The starting design is a helical minibinder of 81 residues, and its target is a globin from Novosphingobium.

Target sequence: MADERLGLIERGLERAAEQLGDITPLVMAAFYARFPDARASFVHHASWHPERLEAEMVDNALYCAMTWFQRRSEIEIIFDQSVPHHQHTLKIPPEWYGGLIEATLDVLEPTVPVDAGEERAAWAALRAGLLDRIASNANV

Starting binder sequence: MTIKELRKALADLKRKFEEVEEKYADTDDEDILEALEDMEDKLEEIEELLDNAPDDSPSKDKVKFYLQIMKIRIKVLERRV

In silico complex, binder last:
């Protein structure tokens, strides 16, 4: 049986589309509020066109959200291999990865209805799992 | 994004979805079959939203995110063994 929590996440994303429309600007605003130096860094690395980079980062956060419950090991491999490489090569602090995940979830979770306890639990488990995995890779 | 760009994105996703359907043409995995049926229905719903969308930003932003969600769902299913 597939993990029901993936279905709950997928429905939650569809509801967020109805309520919020394009979430990328909202996610990036929340992220930059916590990490203002990241904005300048992304503008520099993206040759003054950060919109594509921003969209790719939010796509990756959503991909993690949609794969965690079924293919957690794929995400763990990505974090184990990519986070240390990005720290060295791109000088991206590990906390920016966690911050982007948190910003994405902070935008999405408020759309969950008060009486949707199973969905809220799924979003909470997703947040805890992803952030714990990122924190484990950042223990250096 | 313009309506024209959104229609092209939808057409591209439909083509990728057809490739995924073919990959799983002989599957007996009930979860995959259910996901494929749901994704087909959702692509039709997105097309209807786009057909009825006013040419201004709130409806286009909804369609854009719906397409983003479907793109990722297709990618997830494509990578499932």
């Amino acid at each position: 049986m597939a993990d029901e929590r993936l279905g709950l996440i997928e429905r939650g994303l569809e509801r967020a589309a109805e309520q919020l429309g394009d979430i990328t600007p909202l996610v990036m605003a929340a992220f930059y509020a916590r990490f203002p130096d990241a904005r300048a860094s992304f503008v520099h690395h993206a040759s003054w066109h950060p919109e594509r980079l921003e969209a790719e980062m939010v796509d990756n956060a959503l991909y993690c959200a949609m794969t965690w419950f079924q293919r957690r090991s794929e995400i763990e491999i990505i974090f184990d291999q990519s986070v240390p490489h990005h720290q060295h090569t791109l000088k991206i602090p590990p906390e920016w990865y966690g911050g982007l995940i948190e910003a994405t979830l902070d935008v999405l979770e408020p759309t969950v209805p008060v009486d949707a306890g199973e969905e809220r639990a799924a979003w909470a488990a997703l947040r805890a799992g992803l952030l714990d995995r990122i924190a484990s890779n950042a223990n250096v | 994004m313009t309506i024209k760009e959104l229609r092209k994105a939808l057409a591209d996703l439909k083509r990728k979805f057809e490739e995924v359907e073919e990959k799983y043409a002989d599957t007996d995995d009930e979860d995959i079959l259910e996901a494929l049926e749901d994704m087909e229905d959702k692509l039709e719903e997105i097309e209807e939203l786009l057909d009825n969308a006013p040419d201004d930003s709130p409806s286009k932003d909804k369609v854009k995110f719906y397409l983003q969600i479907m793109k990722i769902r297709i990618k997830v299913l494509e990578r499932r063994v």

The effects on binding described here are inferred by computation, as are the structures, and none has been observed experimentally.

The binder lays its third helix across the target. Binder F65, I69, I72 and V76 cover a largely nonpolar strip that includes target L13, A17, L62, Y63 and M66. Around it, binder lysines and arginines pair with target E10, E14, E18, D22 and D59. Each design below makes replacements in the incumbent, the best binder so far, and is compared with it.

Q: Binder D31 hydrogen-bonds to the backbone of target A2. Binder D61 shares a backbone hydrogen bond with target D22, close to its negative charge. What do D31→G and D61→S do?

A: The design ranks better and becomes the incumbent. G31 has no lasting contact, while S61 keeps the backbone bond and adds another to the backbone of target D22. Relief of charge repulsion is a plausible reason, though neither replacement is tried alone.

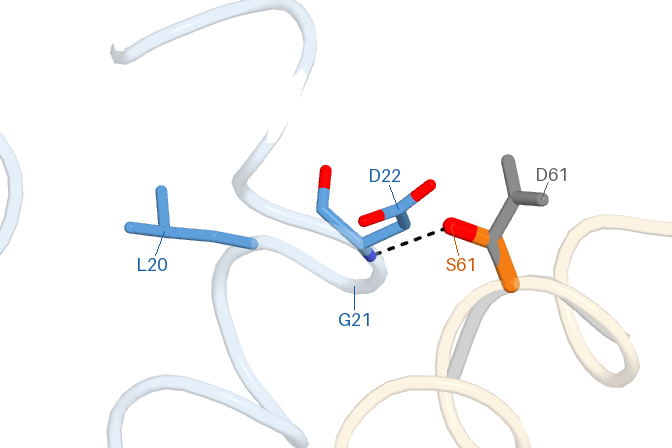
D61→S beside target L20, G21 and D22, with the old side chain gray, the new one orange and target residues blue. Throughout, dashed lines are the polar contacts of just the one model drawn; the description keeps to bonds found in a majority of the models.

Q: Binder K62 forms a salt bridge with target E18, while binder Q68 and R80 hydrogen-bond to target D59 and Q70, respectively. How does a design with K62→R, Q68→R and R80→M fare?

A: Computed binding goes down. R62 keeps the bridge, M80 rests against target Q70, and R68 reaches target D22, T24, A55 and D59. However, binder K64 loses its bridge to D22 and binder F65 loses some nonpolar contact, which may outweigh the gains.

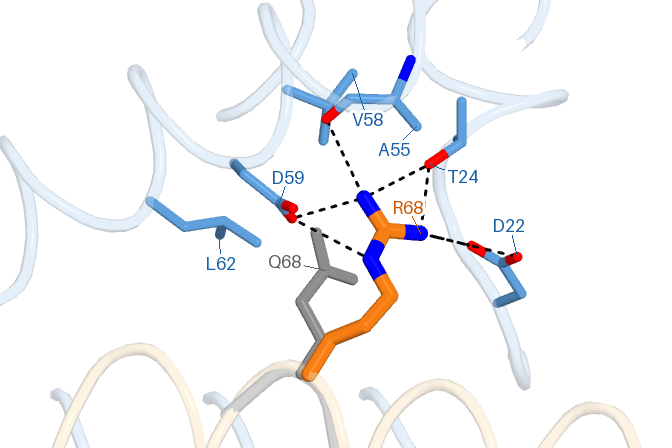
Q68→R with target D22, T24, A55 and D59.

Q: Binder E21 lies near the like-charged target E10. Binder Y66 lies against target E14 and A17, hydrogen-bonding to E18 and the E14 backbone. What follows from E21→R and Y66→L?

A: The ranking is about the same, so the incumbent stays. R21 finds no steady partner, and L66 still covers target E14 and A17. The tyrosine's hydrogen bonds may be dispensable, or their loss may be offset by removing the repulsion.

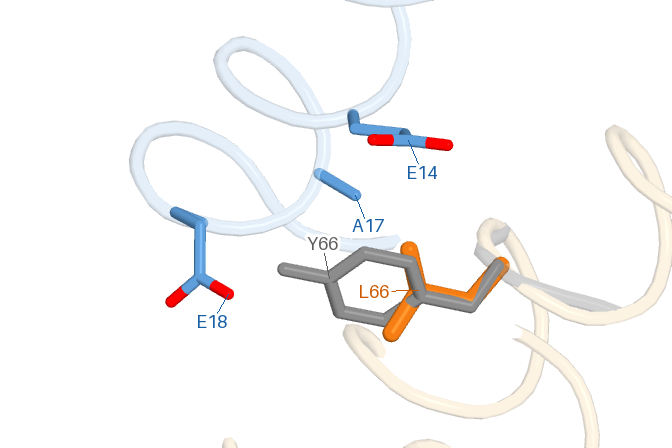
Y66→L near target E14, A17 and E18.

Q: Next to binder Y66, I72 nestles against target L62, Y63 and M66, and binder R73 bridges to target E10 and E14. What about Y66→K, I72→M and R73→V?

A: Together they are predicted to diminish binding. K66 pairs with target E14 and E18, M72 trades target L62 for D59, and V73 touches only target M66. Losing the arginine's bridges could be costly, as could the altered nonpolar fit.

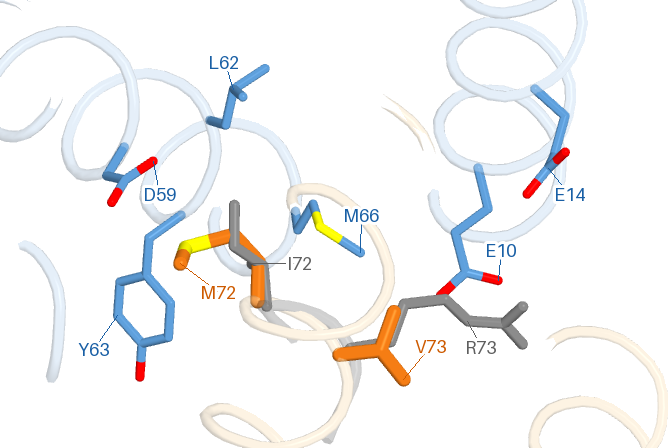
I72→M and R73→V facing target E10, E14, L62 and M66.

Q: Binder K62 pairs with target E18, and binder Q68 contacts target D59 and L62. What happens with K62→R and Q68→R when R80 is retained?

A: This design ranks far worse. R68 bridges to target D22 and D59, but D22 loses its backbone bond with binder S61 and its bridge with binder K64. R62 also lacks the bridge to target E18. The arginines seem to disturb existing contacts here, and the milder loss earlier suggests that M80 softens the damage.

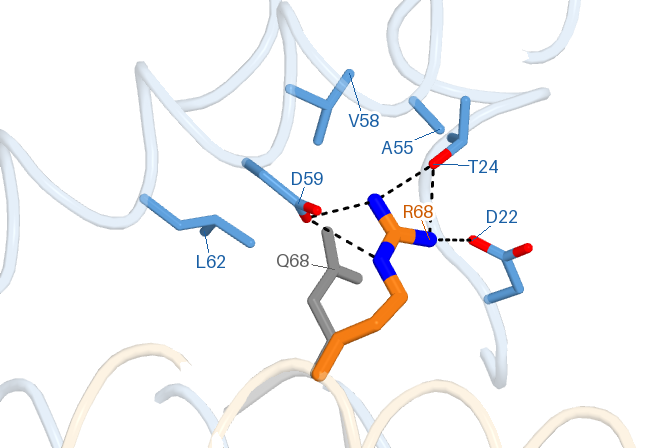
Q68→R among target D22, T24, D59 and L62.

Q: Binder F65 sits against target A16, A17, G21, I23, L62 and L108. Binder Q68 bonds to target D59, and binder R80 to target Q70. Where do F65→Q, Q68→R and R80→M lead?

A: They are predicted to boost binding, and all three pass into the new incumbent. Q65 hydrogen-bonds to the backbone of target I23. R68 bridges target D22 and D59, bonds to T24 and the A55 backbone, and lies along V58 and L62. M80 only grazes the target. Since R68 and M80 fared worse alongside F65 and R62, a slimmer, polar residue at 65 may let R68 settle in, though keeping K62 could also matter.

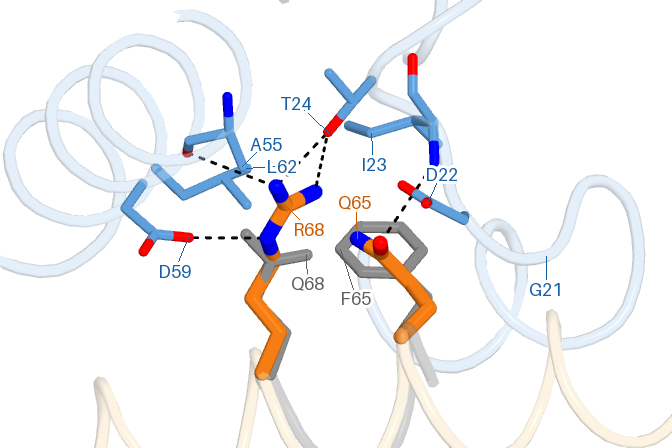
F65→Q and Q68→R with target D22, I23, T24 and D59.

Q: Binder S61 bonds to the backbone of target D22, and binder K62 pairs with target E18. What is the effect of S61→Y and K62→H?

A: Computed binding drops sharply. The binder shifts position, leaving Y61 against target G21 and D22 without the hydrogen bonds, and H62 against target E14 with no salt bridge. The tyrosine may be too bulky for this loop, and mostly uncharged histidine is a poor partner for glutamate.

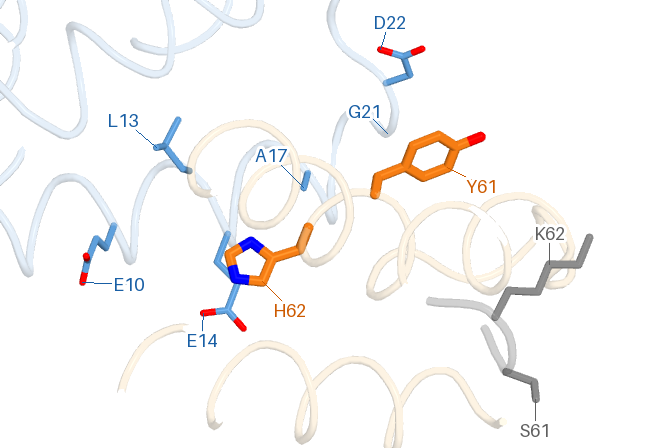
S61→Y and K62→H near target E14, G21 and D22, with the old binder overlaid on the new pose.

Q: Binder E48 has no steady target contact, binder K62 bridges to target E18, and binder V76 meets target Y63 and T67. How do E48→D, K62→R and V76→I compare?

A: The design ranks about level and is not adopted. D48 stays clear of the target, R62 preserves the bridge, and I76 also reaches target M66. Each replacement conserves its chemistry, which probably explains the tolerance.

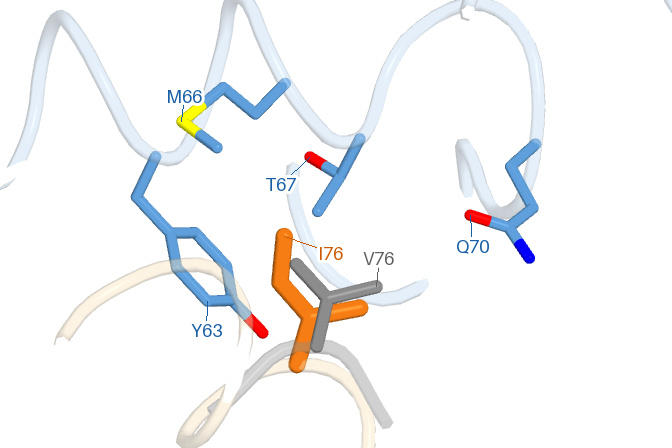
V76→I beside target Y63, M66 and T67.

Q: Binder Y66 covers target E14, A17 and E18, binder I69 touches target L13, and binder K75 leans on target Y63. What comes of Y66→K, I69→M and K75→A?

A: The result ranks worse. K66 bridges to target E14 and E18 but leaves A17, M69 extends to target L62 and M66, and A75 scarcely reaches target Y63. Binder K42 also loses its bridge to E14. The new bridges may not repay the lost cover over A17 and Y63.

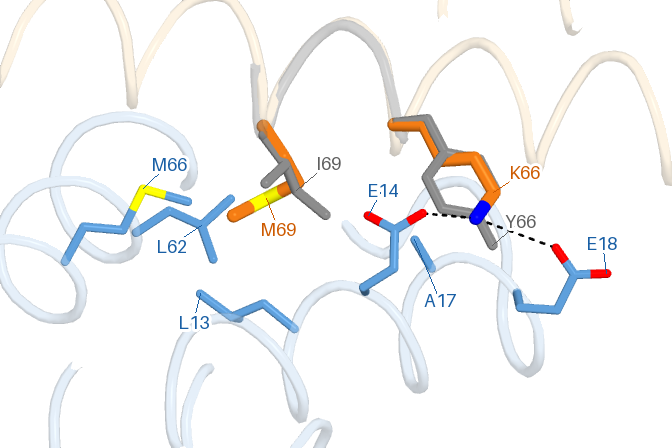
Y66→K and I69→M with target L13, E14, E18 and M66.

Q: Binder K42, K71 and R73 form salt bridges with target E14, with D59, and with E10 and E14, respectively. What do K42→R, K71→A and R73→A bring?

A: They are predicted to diminish binding greatly. The binder cannot be placed reliably, so its new contacts are unknown. Stripping two positive side chains from an acidic surface is a likely cause.

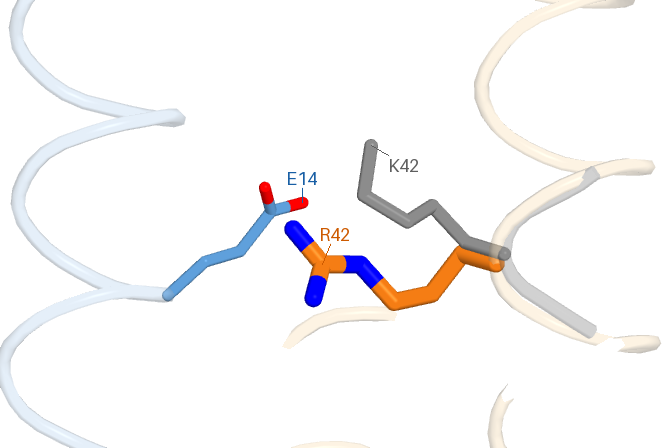
K42→R near target E14, with the variant overlaid on the earlier design's pose.

Q: Binder Q65 fits against target A17, G21, D22 and I23, binder V76 meets target Y63 and T67, and binder M80 skims target Q70 and R72. What about Q65→A, V76→G and M80→I?

A: Computed binding falls steeply. A65 reaches only target A17 and G21, G76 keeps just a backbone bond to target R71, and I80 rests against R71. The loss probably reflects thinner contact at both ends of the helix, which glycine may also destabilize.

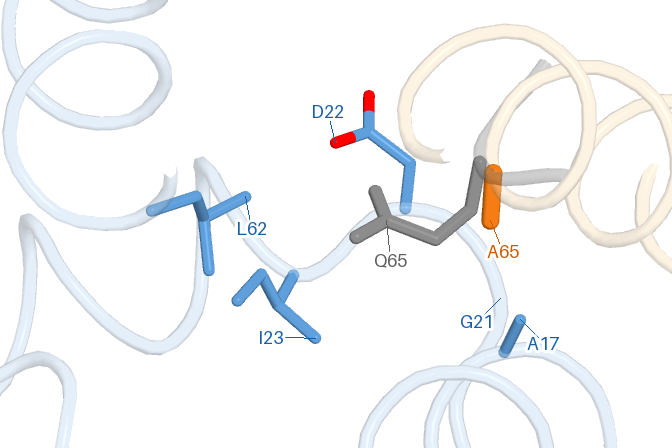
Q65→A near target A17, G21 and I23.

Q: Binder Y66 hydrogen-bonds to target E18 and the E14 backbone, and binder I69 touches target L13. How does the binder respond to Y66→L and I69→L?

A: Predicted binding is essentially unchanged, and the incumbent remains. L66 keeps contact with target A17, while L69 meets target L13, E14 and M66. Again, nonpolar cover appears sufficient at 66.

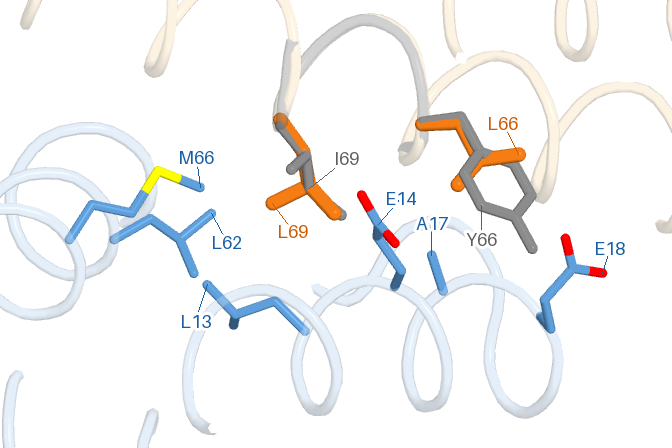
Y66→L and I69→L facing target L13, E14, A17 and M66.

Q: Binder Q65 bonds to the backbone of target I23, and binder R68 spans target D22 and D59. What results from Q65→N and R68→I?

A: The design ranks far worse, with no dependable placement on the target. Asparagine may be too short for the backbone bond, and isoleucine cannot supply arginine's salt bridges or side-chain hydrogen bonds.

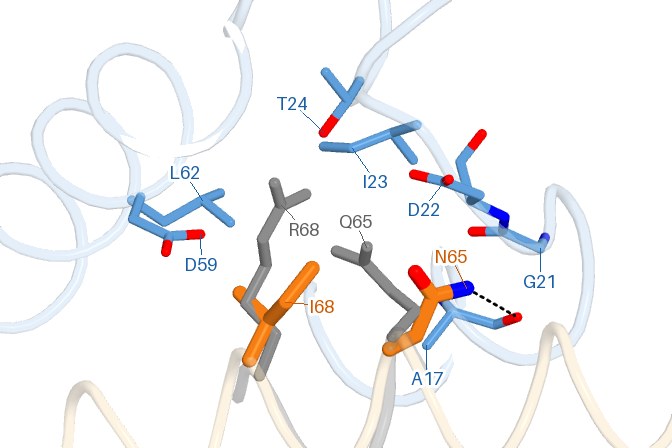
Q65→N and R68→I with target D22, I23, T24 and D59.

Q: Binder K71 pairs with target D59, and the binder's terminal V81 brushes target R72. What do K71→Y and V81→N do?

A: The ranking hardly moves, and neither is carried forward. Neither new residue holds a steady target contact. The K71 bridge seems expendable, perhaps because binder R68 also engages D59.

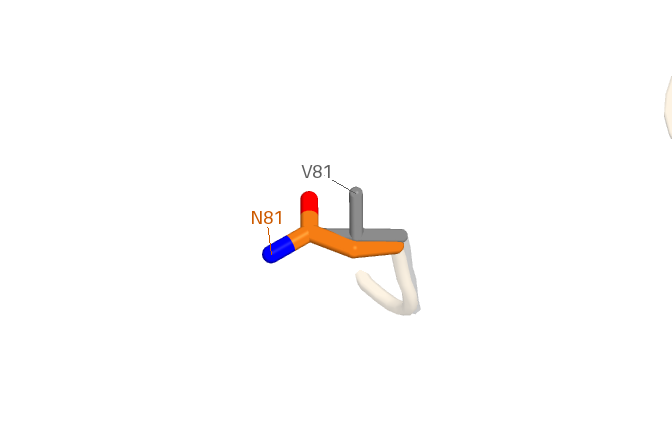
V81→N, with no target residue near enough to be drawn.

Q: Binder K42 bridges to target E14, binder R73 to target E10 and E14, and binder M80 lies at the interface's edge. How do K42→Q, R73→L and M80→A fare?

A: Computed binding goes down heavily, and the binder's position becomes uncertain. Removing these positive partners of target E10 and E14 is the likeliest explanation.

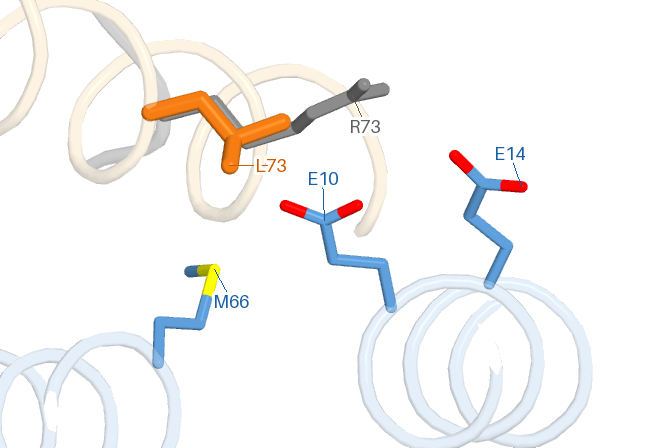
R73→L near target E10, E14 and M66, with the variant overlaid on the earlier design's pose.

Q: Binder K42 and R73 share target E14, R73 also reaches target E10, and binder Q65 bonds to target I23. What happens with K42→R, Q65→N and R73→K?

A: This combination ranks far worse and yields no trustworthy arrangement. Every charge is preserved, so side-chain reach and shape probably matter, though the responsible replacement cannot be singled out.

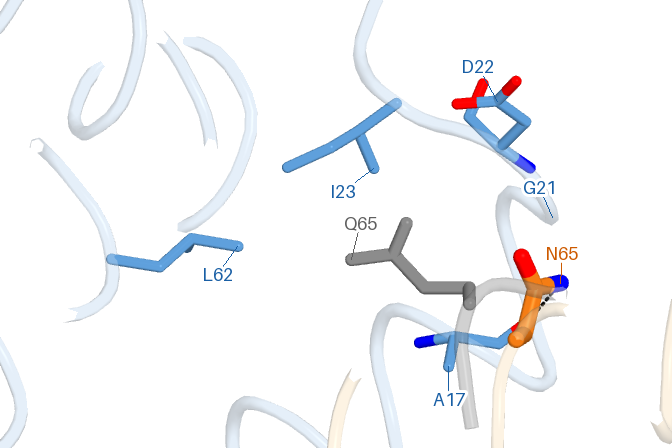
Q65→N beside target A17, G21, D22 and I23.

Q: Binder Q65 sits against target G21, D22 and I23, and binder M80 grazes target Q70 and R72. What is the effect of Q65→A and M80→E?

A: The pair is predicted to diminish binding. E80 hydrogen-bonds to target Q70 and touches R71, but A65 gives up target D22 and I23. The loss is milder than when A65 came with G76 and I80, which hints that valine at 76 is useful.

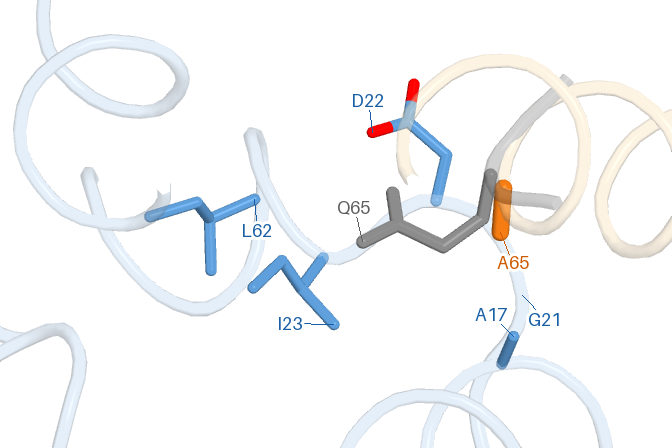
Q65→A with target A17, G21, D22 and I23.

Q: Binder R73 bridges to target E10 and E14, and binder V76 rests on target Y63 and T67. Where do R73→Q and V76→Y lead?

A: The design ranks much worse. Q73 hydrogen-bonds to target E10 and touches M66 but forms no salt bridge. Y76 leaves target Y63 for T67 and Q70. Both the lost charge and an oversized ring may contribute.

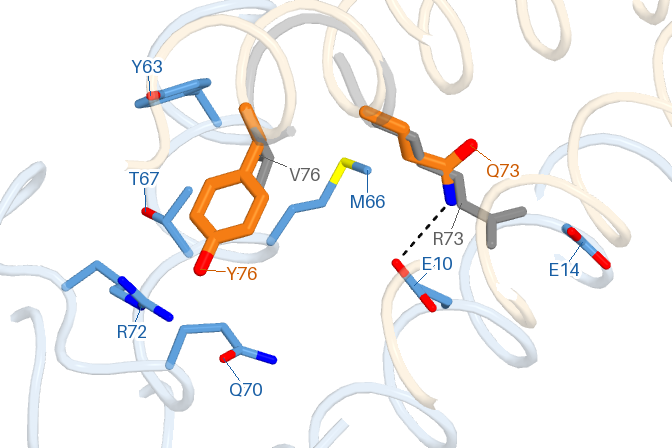
R73→Q and V76→Y facing target E10, Y63, T67 and Q70.

Q: Binder Q65 bonds to the backbone of target I23, and binder V76 contacts target Y63 and T67. What follows from Q65→Y and V76→I?

A: Computed binding goes down markedly. Y65 touches the same target residues as glutamine but lacks its hydrogen bond, and I76 adds target M66. Because I76 was tolerated earlier, the bulky tyrosine is the main suspect.

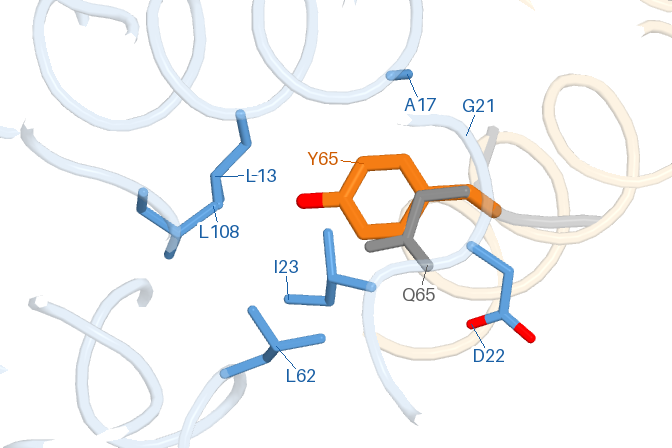
Q65→Y among target A17, G21, D22 and I23.

The best design overall is the incumbent carrying D31→G, D61→S, F65→Q, Q68→R and R80→M. It ranks far better than the start, and its interface is predicted with confidence.

Final binder sequence: MTIKELRKALADLKRKFEEVEEKYADTDDEGILEALEDMEDKLEEIEELLDNAPDDSPSKSKVKQYLRIMKIRIKVLERMV

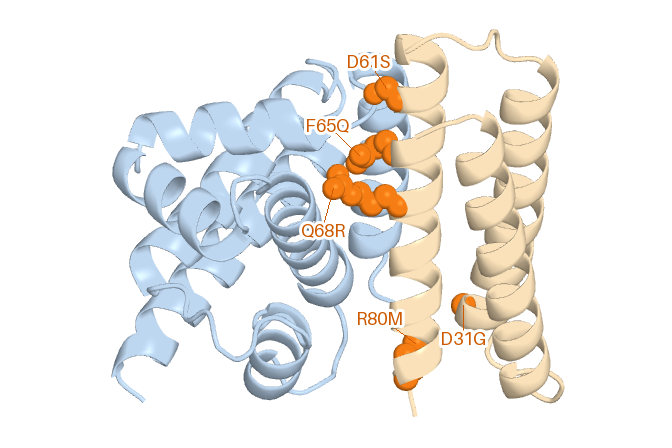
The whole final complex, with the target pale blue, the binder pale orange and side chains that differ from the start as orange spheres.

For this target, the predictions favor a helix with a nonpolar center and well-placed polar side chains around it. Near the target loop at G21 and D22, they favor a small, uncharged serine at binder position 61 and glutamine at 65, bonding to the I23 backbone. With that glutamine comes arginine at 68, spanning target D22 and D59. Arginine at binder 73 serves target E10 and E14, and lysine or arginine at 62 serves target E18.

The center suits isoleucine or leucine at binder 69, isoleucine at 72, and valine or isoleucine at 76, covering target L13, L62, Y63 and M66. Binder position 66 accepts tyrosine or leucine over target A17, while 71 and 81 appear forgiving.

The predictions disfavor tyrosine at binder 61, 65 or 76, shorter side chains at 65, lysine at 66, glycine at 76, and giving up R68 or R73. These preferences come from replacements made in combination, so each is an inference about its position.